Interviewer: The target is a TonB family protein from Ponticaulis sp.: MRFERATGVPVRAPIVEYPHRALTRGIEGDCEVSFSIDAAGRPFGVSASCTDEIFARSSARAVEQTLFAAPVRNGVPVGQGNLVYPIQYRLED

The starting nanobody, numbered sequentially like the target, is: EVQLVESGGGLVQPGGSLRLSCAASGRTSNILLYGWFRQAPGKGRELVASIEAEYPVTYYPDSVEGRFTISRDNAKRMVYLQMNSLRAEDTAVYYCAAFVPLSGTRVKTYWGQGTQVTVSS

Backbone model:
């Protein structure tokens, strides 16, 4: 059986920039950013899957620049794979 | 919390020029981007120019590139659209817009009331 992916827990909210081209075109979207973290909580292997490709780079960058909580095994921080982080882009009138 | 008021629309002959103005008021310090949009009867609203509020970065679609110029004066809280070499297909209501971040990945758009531009011989 395959293991389910877990949602990464950021130490602080990621800084995400709404792409300006999406703003002016009125495009909303959803992304799922897949990644792993090392024992220090630093992300690597980052890949975004989005409802519109216009959001992919901004979403990946937000996760790449974020520190995540590393799990602790026997009192020692360890890395973790198969993490996801959801990002939703929304416009208000 | 942001109010936008357009002015400068009117009737002009093909090949003529107009300058639209947009006065911004309220909480303008958080604006990311200003845009000028237009909407012709029976059509959707389309972008014709945008400018970042902090940096002199602009964008124009091909339909107006080289004819329209967006500018801003942050001290006066004004945004302008210089429209040259006007054509009949430029006839539309023109709207000023401001894009303001609310939180993370949510952005609110503020719109002016619009100003009519009519290009007719």
């Amino acid at each position: 059986m395959r293991f389910e992916r877990a949602t990464g827990v950021p130490v602080r909210a990621p800084i995400v920039e709404y792409p300006h081209r999406a703003l002016t075109r009125g495009i909303e979207g959803d992304c799922e950013v897949s990644f792993s973290i090392d024992a220090a909580g630093r992300p690597f292997g980052v890949s975004a899957s989005c409802t519109d490709e216009i959001f992919a780079r901004s979403s990946a960058r937000a996760v790449e620049q974020t520190l995540f909580a590393a799990p602790v095994r026997n009192g020692v921080p360890v890395g973790q794979g198969n993490l996801v982080y959801p990002i939703q882009y929304r416009l208000e009138d | 919390e942001v109010q936008l008021v357009e002015s400068g629309g009117g009737l002009v002959q093909p090949g003529g020029s107009l300058r639209l103005s947009c006065a911004a008021s309220g909480r303008t310090s958080n604006i990311l981007l200003y845009g000028w949009f237009r909407q012709a009867p029976g059509k959707g609203r389309e972008l014709v120019a945008s400018i970042e509020a902090e940096y002199p970065v602009t964008y124009y679609p091909d339909s107006v590139e080289g004819r329209f110029t967006i500018s801003r004066d942050n001290a006066k809280r004004m945004v302008y659209l210089q429209m040259n070499s006007l054509r009949a297909e430029d006839t539309a209501v023109y709207y000023c817009a401001a894009f303001v971040p609310l939180s993370g990945t949510r952005v609110k758009t503020y719109w002016g009331q619009g100003t009519q531009v009519t290009v007719s011989s």

Designer: All structures and binding outcomes here are computer predictions, not measurements.

Interviewer: Binder F99 rests against target L23 and T24, while binder L102 and R106 meet target E92, the arginine through a salt bridge. Do F99->N, L102->Y and R106->K improve binding?

Designer: No, predicted binding is far worse, with no reliable pose. Losing the phenylalanine's hydrophobic surface may matter, but the three replacements can't be separated.

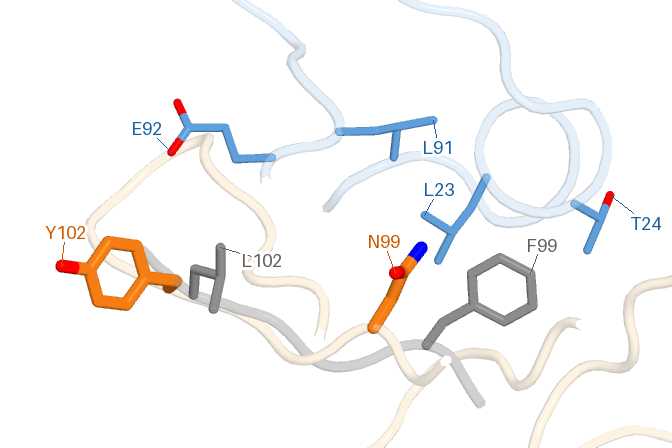
F99->N and L102->Y near target L23, T24 and E92, with old side chains gray, new ones orange and target residues blue. In every panel, a dashed line is a polar contact in that particular model; the discussion ignores those that don't recur across predictions.

Interviewer: Binder L33 touches target H20. Does L33->R, with F99->L and L102->R, make the nanobody stickier?

Designer: No, it is predicted to be much less sticky and finds no convincing placement. Two hydrophobic side chains become charged and an aromatic ring disappears, any of which could disrupt packing.

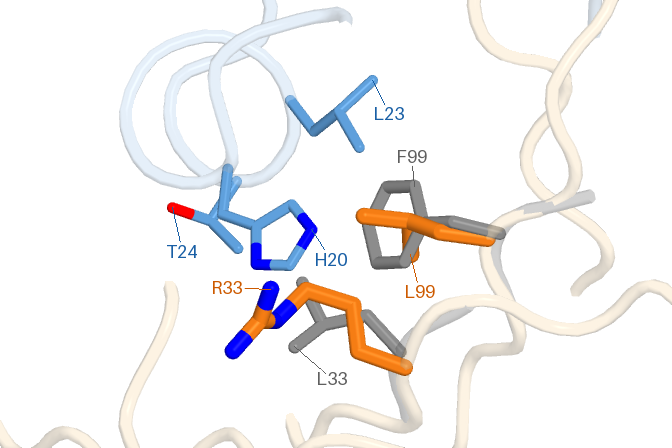
L33->R and F99->L overlaid on the earlier pose, near target H20, L23 and T24.

Interviewer: Binder E52 hydrogen-bonds to target H20; binder L32 and G104 graze target L23 and V16, respectively. Do L32->W, E52->G and G104->K bring stronger binding?

Designer: No, modelled binding weakens sharply, and the pose is uncertain. Glycine cannot supply the glutamate's hydrogen bond, and the larger newcomers may crowd their surroundings.

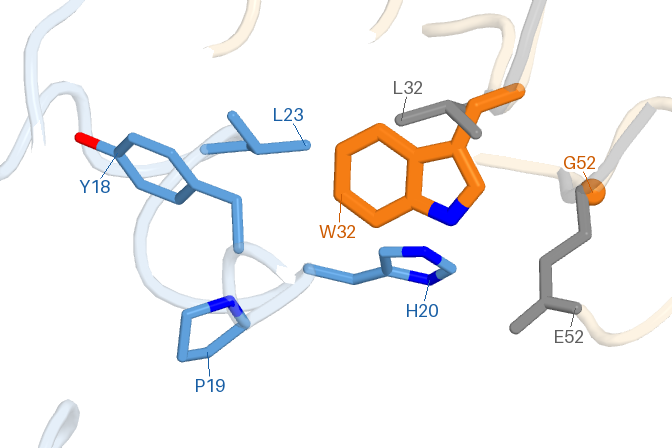
L32->W and E52->G overlaid on the earlier pose, near target H20 and L23.

Interviewer: Characterise the effect of G104->D with Y55->L, whose tyrosine has no consistent target contact.

Designer: Favourable: predicted binding improves, and this mutant becomes the reference. Binder D104 lies against target V16 and hydrogen-bonds to its backbone, while binder L55 makes no lasting contact. That suggests the aspartate helps, though it isn't tested alone.

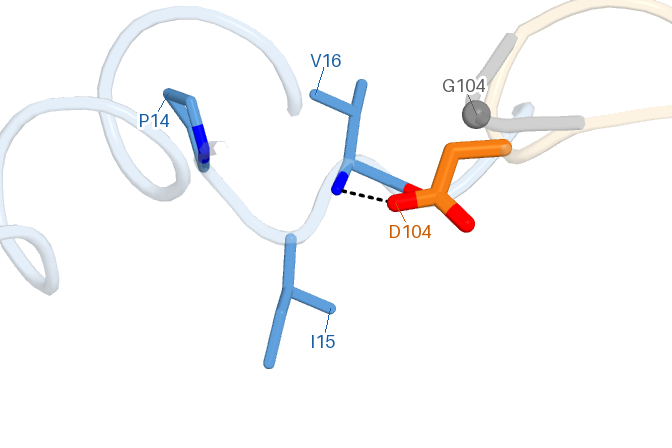
G104->D beside target P14, I15 and V16.

Interviewer: Binder T109 pairs its backbone with target E92's, F99 meets target L23 and T24, and binder V57 has no regular partner. Do V57->I, F99->Y and T109->R improve binding?

Designer: Yes, in the prediction, and all three carry forward. Binder R109 keeps the backbone bond, lies along target L91 and forms a salt bridge with target D93, which also gains a hydrogen bond from binder W111. Binder Y99 touches target L23 and L91; I57 adds no contact. Arginine's long stem and charged tip plausibly suit this hydrophobic spot beside an acid.

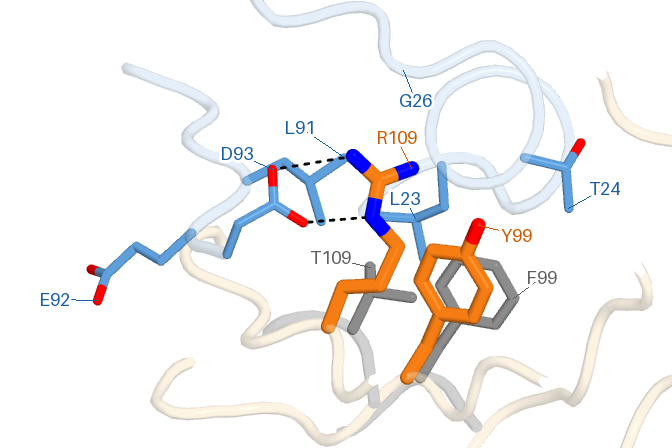
T109->R and F99->Y near target L23, L91, E92 and D93.

Interviewer: Binder L32 brushes target H20 and L23, E52 bonds to that histidine, and binder S103 has no steady contact. Do L32->I, E52->D and S103->T make it stickier?

Designer: No, far less sticky, by the prediction. Binder D52 still bonds to target H20, but binder L33 moves from there to target L23 and T24. The shorter acid may pull the interface out of position.

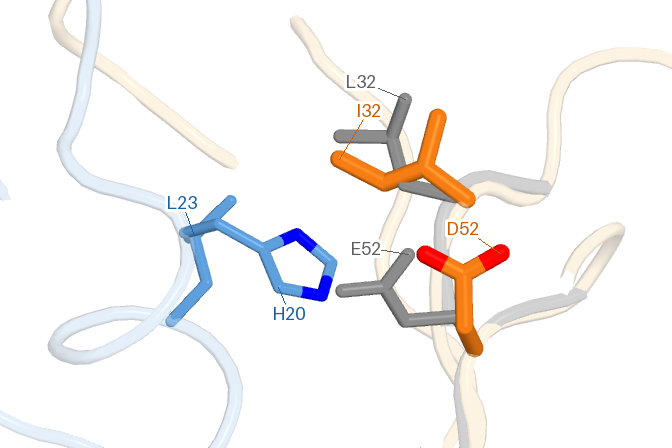
E52->D and L32->I near target H20 and L23, with the old binder overlaid on the new pose.

Interviewer: Binder V107 nestles among target Y18, L23 and L91, its backbone bonded to target R90 and E92. Does V107->S, with Y99->G and R109->Q, strengthen binding?

Designer: No, expected binding falls steeply, without a dependable pose. Stripping the valine and tyrosine probably uncovers the target's hydrophobic patch, and glutamine cannot form the salt bridge.

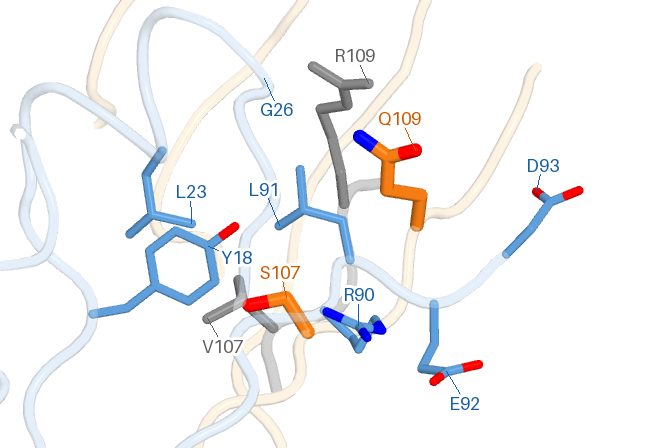
V107->S and R109->Q near target Y18, L23, L91 and D93.

Interviewer: Characterise E52->D paired with L102->I, whose leucine now only skims target E92.

Designer: Unfavourable: predicted binding suffers greatly. Binder I102 contacts target E92 and the bond to target H20 survives, but binder L33 shifts again and Y99 loses target L23. Both aspartate mutants behave similarly, suggesting glutamate's length matters.

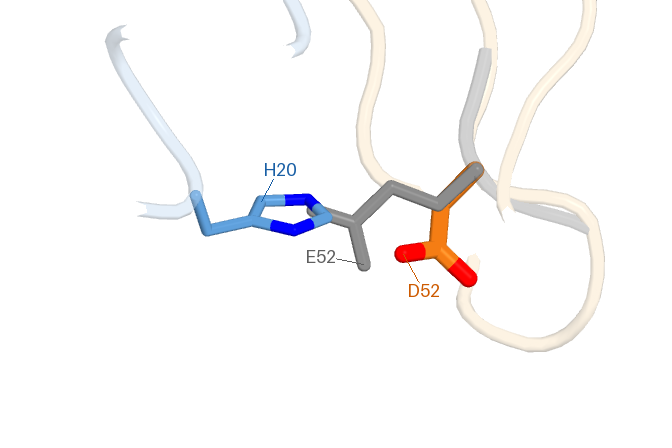
E52->D beside target H20, with the old binder overlaid on the new pose.

Interviewer: Binder E52 holds target H20, and binder R109 holds target D93. Do E52->N, L102->Y and R109->Y improve binding?

Designer: No, modelled binding is much worse, with no trustworthy arrangement. Removing charges at two separate anchors is a plausible cause.

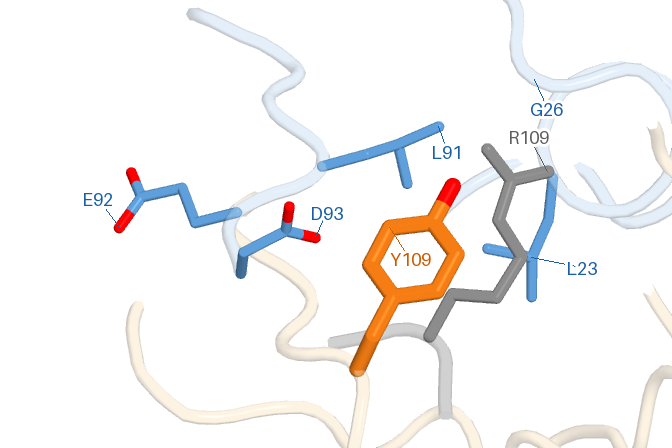
R109->Y near target L91, E92 and D93.

Interviewer: Binder Y99 covers target L23 and L91, and binder D104 bonds to target V16. Do Y99->K, D104->L and R109->Q make it stickier?

Designer: No, it is computed to be far less sticky. Binder K99 keeps both leucine contacts, L104 gains a backbone bond to target Y18, and binder Q109 hydrogen-bonds to target D93. But the salt bridge is gone, and lysine's charge probably suits the leucines poorly.

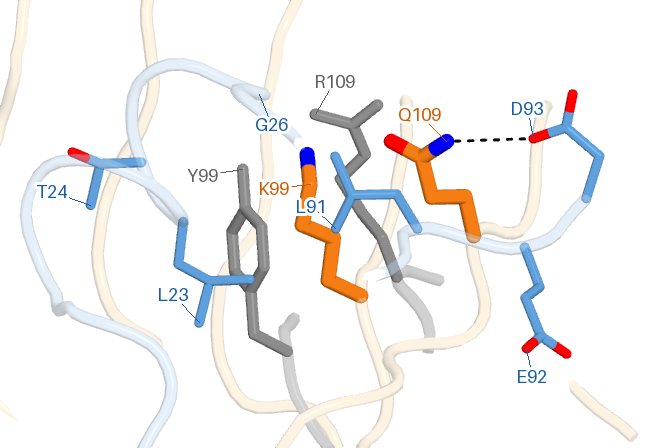
R109->Q and Y99->K near target L23, L91 and D93.

Interviewer: Binder R106 and R109 pair with target E92 and D93. Do R106->S and R109->Y, plus L32->M at a light contact, strengthen binding?

Designer: No, predicted binding drops heavily, and no clear pose emerges. The target's acidic tail loses both arginine partners, which may explain it.

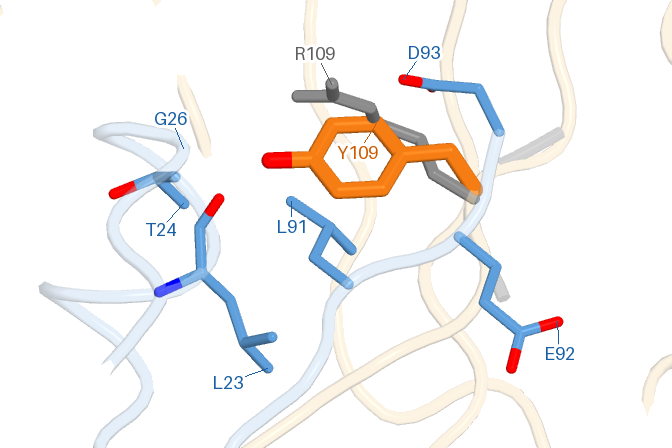
R109->Y overlaid on the earlier pose, near target L91, E92 and D93.

Interviewer: Binder S50 grazes target T24, much as binder L32 grazes target H20 and L23. Characterise L32->F and S50->A, with D104->S at the backbone-bonding aspartate.

Designer: Neutral: predicted binding is about unchanged, so the reference stays. Binder F32 sits more fully on target H20 and L23, and binder A50 remains peripheral. Binder S104 touches target V16 without the hydrogen bond. Either that bond is dispensable or the ring compensates.

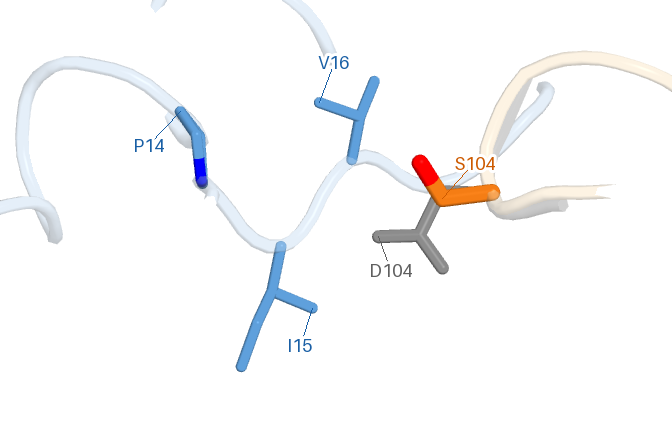
D104->S beside target P14, I15 and V16.

Interviewer: Does L32->F with D104->N and R106->H, replacing the partners of target V16 and E92, improve binding?

Designer: No, the prediction is roughly neutral. Binder F32 packs as before, N104 bonds to target P14's backbone, and binder H106 leans on target R90. The salt bridge to target E92 thus seems expendable, at least in this combination.

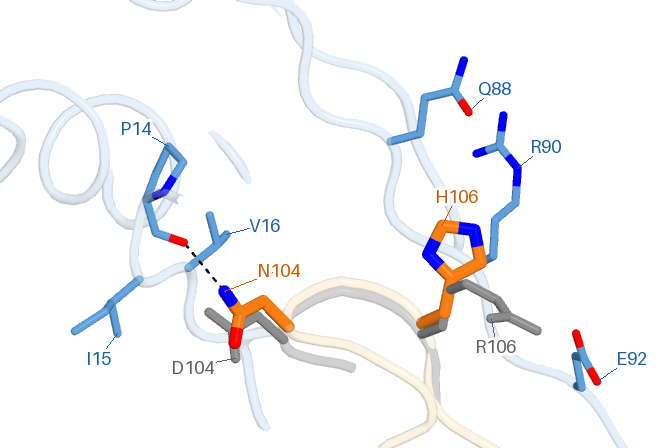
D104->N and R106->H near target P14, V16, R90 and E92.

Interviewer: Binder Y99 lies on target L23 and L91; binder P101 and S103 lack stable contacts. Do Y99->F, P101->L and S103->T make it stickier?

Designer: Yes, it is predicted to be stickier, and becomes the reference. Binder F99 keeps both leucines, so the hydroxyl appears unnecessary. Binder L101 and T103 gain no contacts, yet Y59 now packs and hydrogen-bonds with target R21. The loop may settle differently, but the contacts don't show which replacement helps.

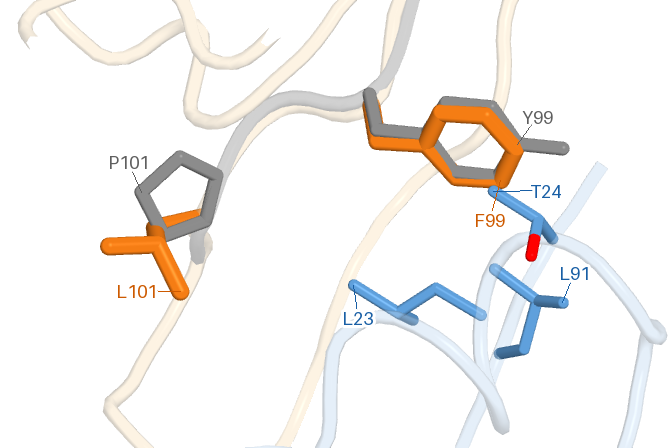
Y99->F and P101->L near target L23, T24 and L91.

Interviewer: Binder T105 touches target V16 and Y89 and hydrogen-bonds to the backbone of target Q88 and R90. Does T105->E, with Y59->T and F99->I, strengthen binding?

Designer: No, computed binding weakens greatly. Binder E105 spreads onto target I87 but loses the Q88 bond. Binder T59 no longer holds target R21, and binder I99 loses target L91. Each loss could contribute.

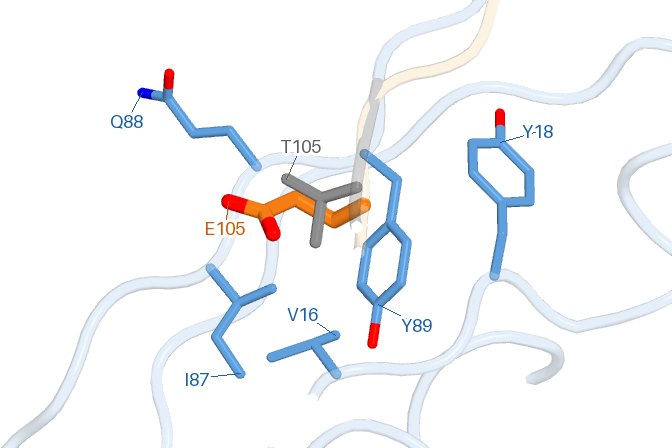
T105->E near target V16, I87, Q88 and Y89.

Interviewer: Binder L32, D104 and R109 engage target H20, V16 and D93, respectively. Characterise L32->Y, D104->A and R109->T.

Designer: Unfavourable: modelled binding suffers badly. Binder Y32 hydrogen-bonds to target H20, while binder E52 stops doing so. Binder A104 merely touches target V16, and binder T109 scarcely reaches target E92. Since serine is tolerated at 104, the other two replacements seem likelier causes.

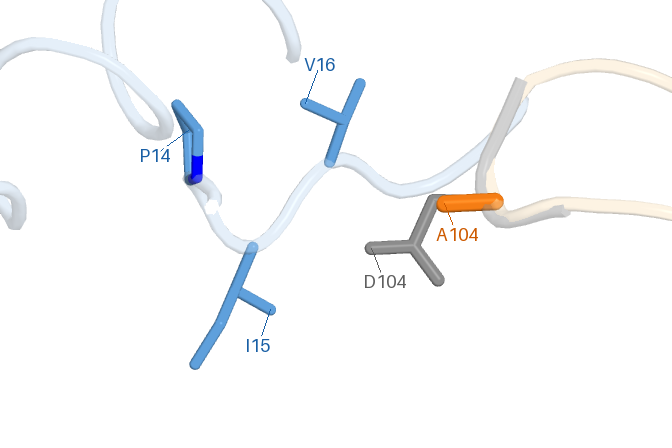
D104->A beside target P14, I15 and V16.

Interviewer: Binder V107 fills the space among target Y18, L23 and L91, with binder R109 alongside. Do V107->F and R109->Y improve binding?

Designer: No, predicted binding is far worse, with no credible pose. Phenylalanine may be too big there, though every mutant giving up R109 fares poorly.

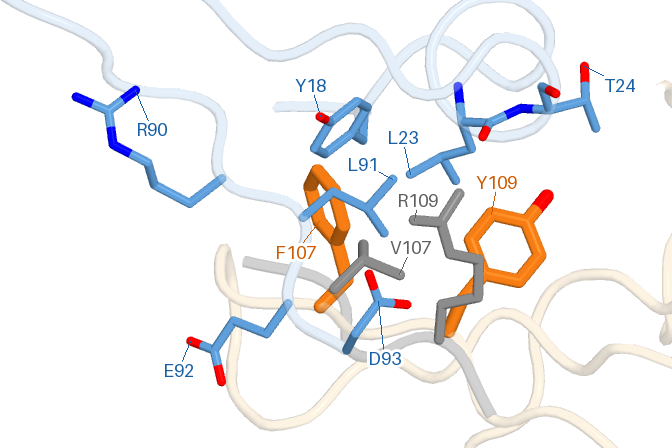
V107->F and R109->Y overlaid on the earlier pose, near target Y18, L23, L91 and D93.

Interviewer: Which design is best overall?

Designer: The one carrying Y55->L, V57->I, P101->L, S103->T, G104->D and T109->R, with position 99 back at phenylalanine. Its interface is confidently modelled, and its predicted binding far exceeds the start's: EVQLVESGGGLVQPGGSLRLSCAASGRTSNILLYGWFRQAPGKGRELVASIEAELPITYYPDSVEGRFTISRDNAKRMVYLQMNSLRAEDTAVYYCAAFVLLTDTRVKRYWGQGTQVTVSS

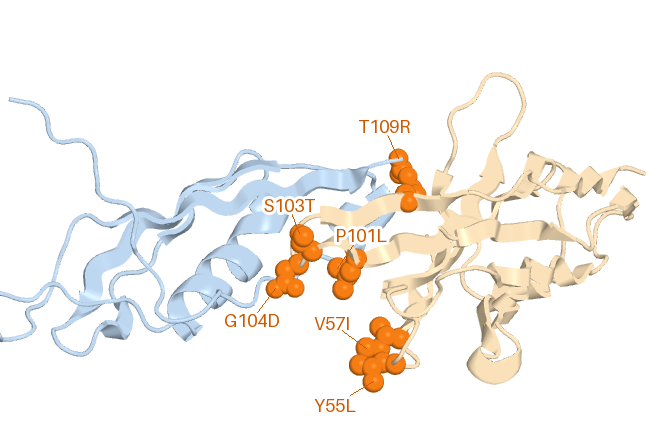
The final complex, target pale blue and binder pale orange, with changed side chains as orange spheres.

Interviewer: What does this target want from a binder?

Designer: The predictions favour a CDR3 loop whose positions 105, 107 and 109 pair backbones with the strand containing target R90 and E92. They favour threonine at binder 105, a compact valine at 107 and an aromatic ring at 99, the last two covering target L23 and L91. Arginine at binder 109 suits target D93, glutamate at binder 52 suits target H20, and tyrosine at binder 59 suits target R21. A small polar residue fits binder 104, and 106 seems more flexible.

With the caution that replacements always come in groups, the predictions argue against shortening binder E52, losing the ring at 99, resizing V107 or removing R109's charge.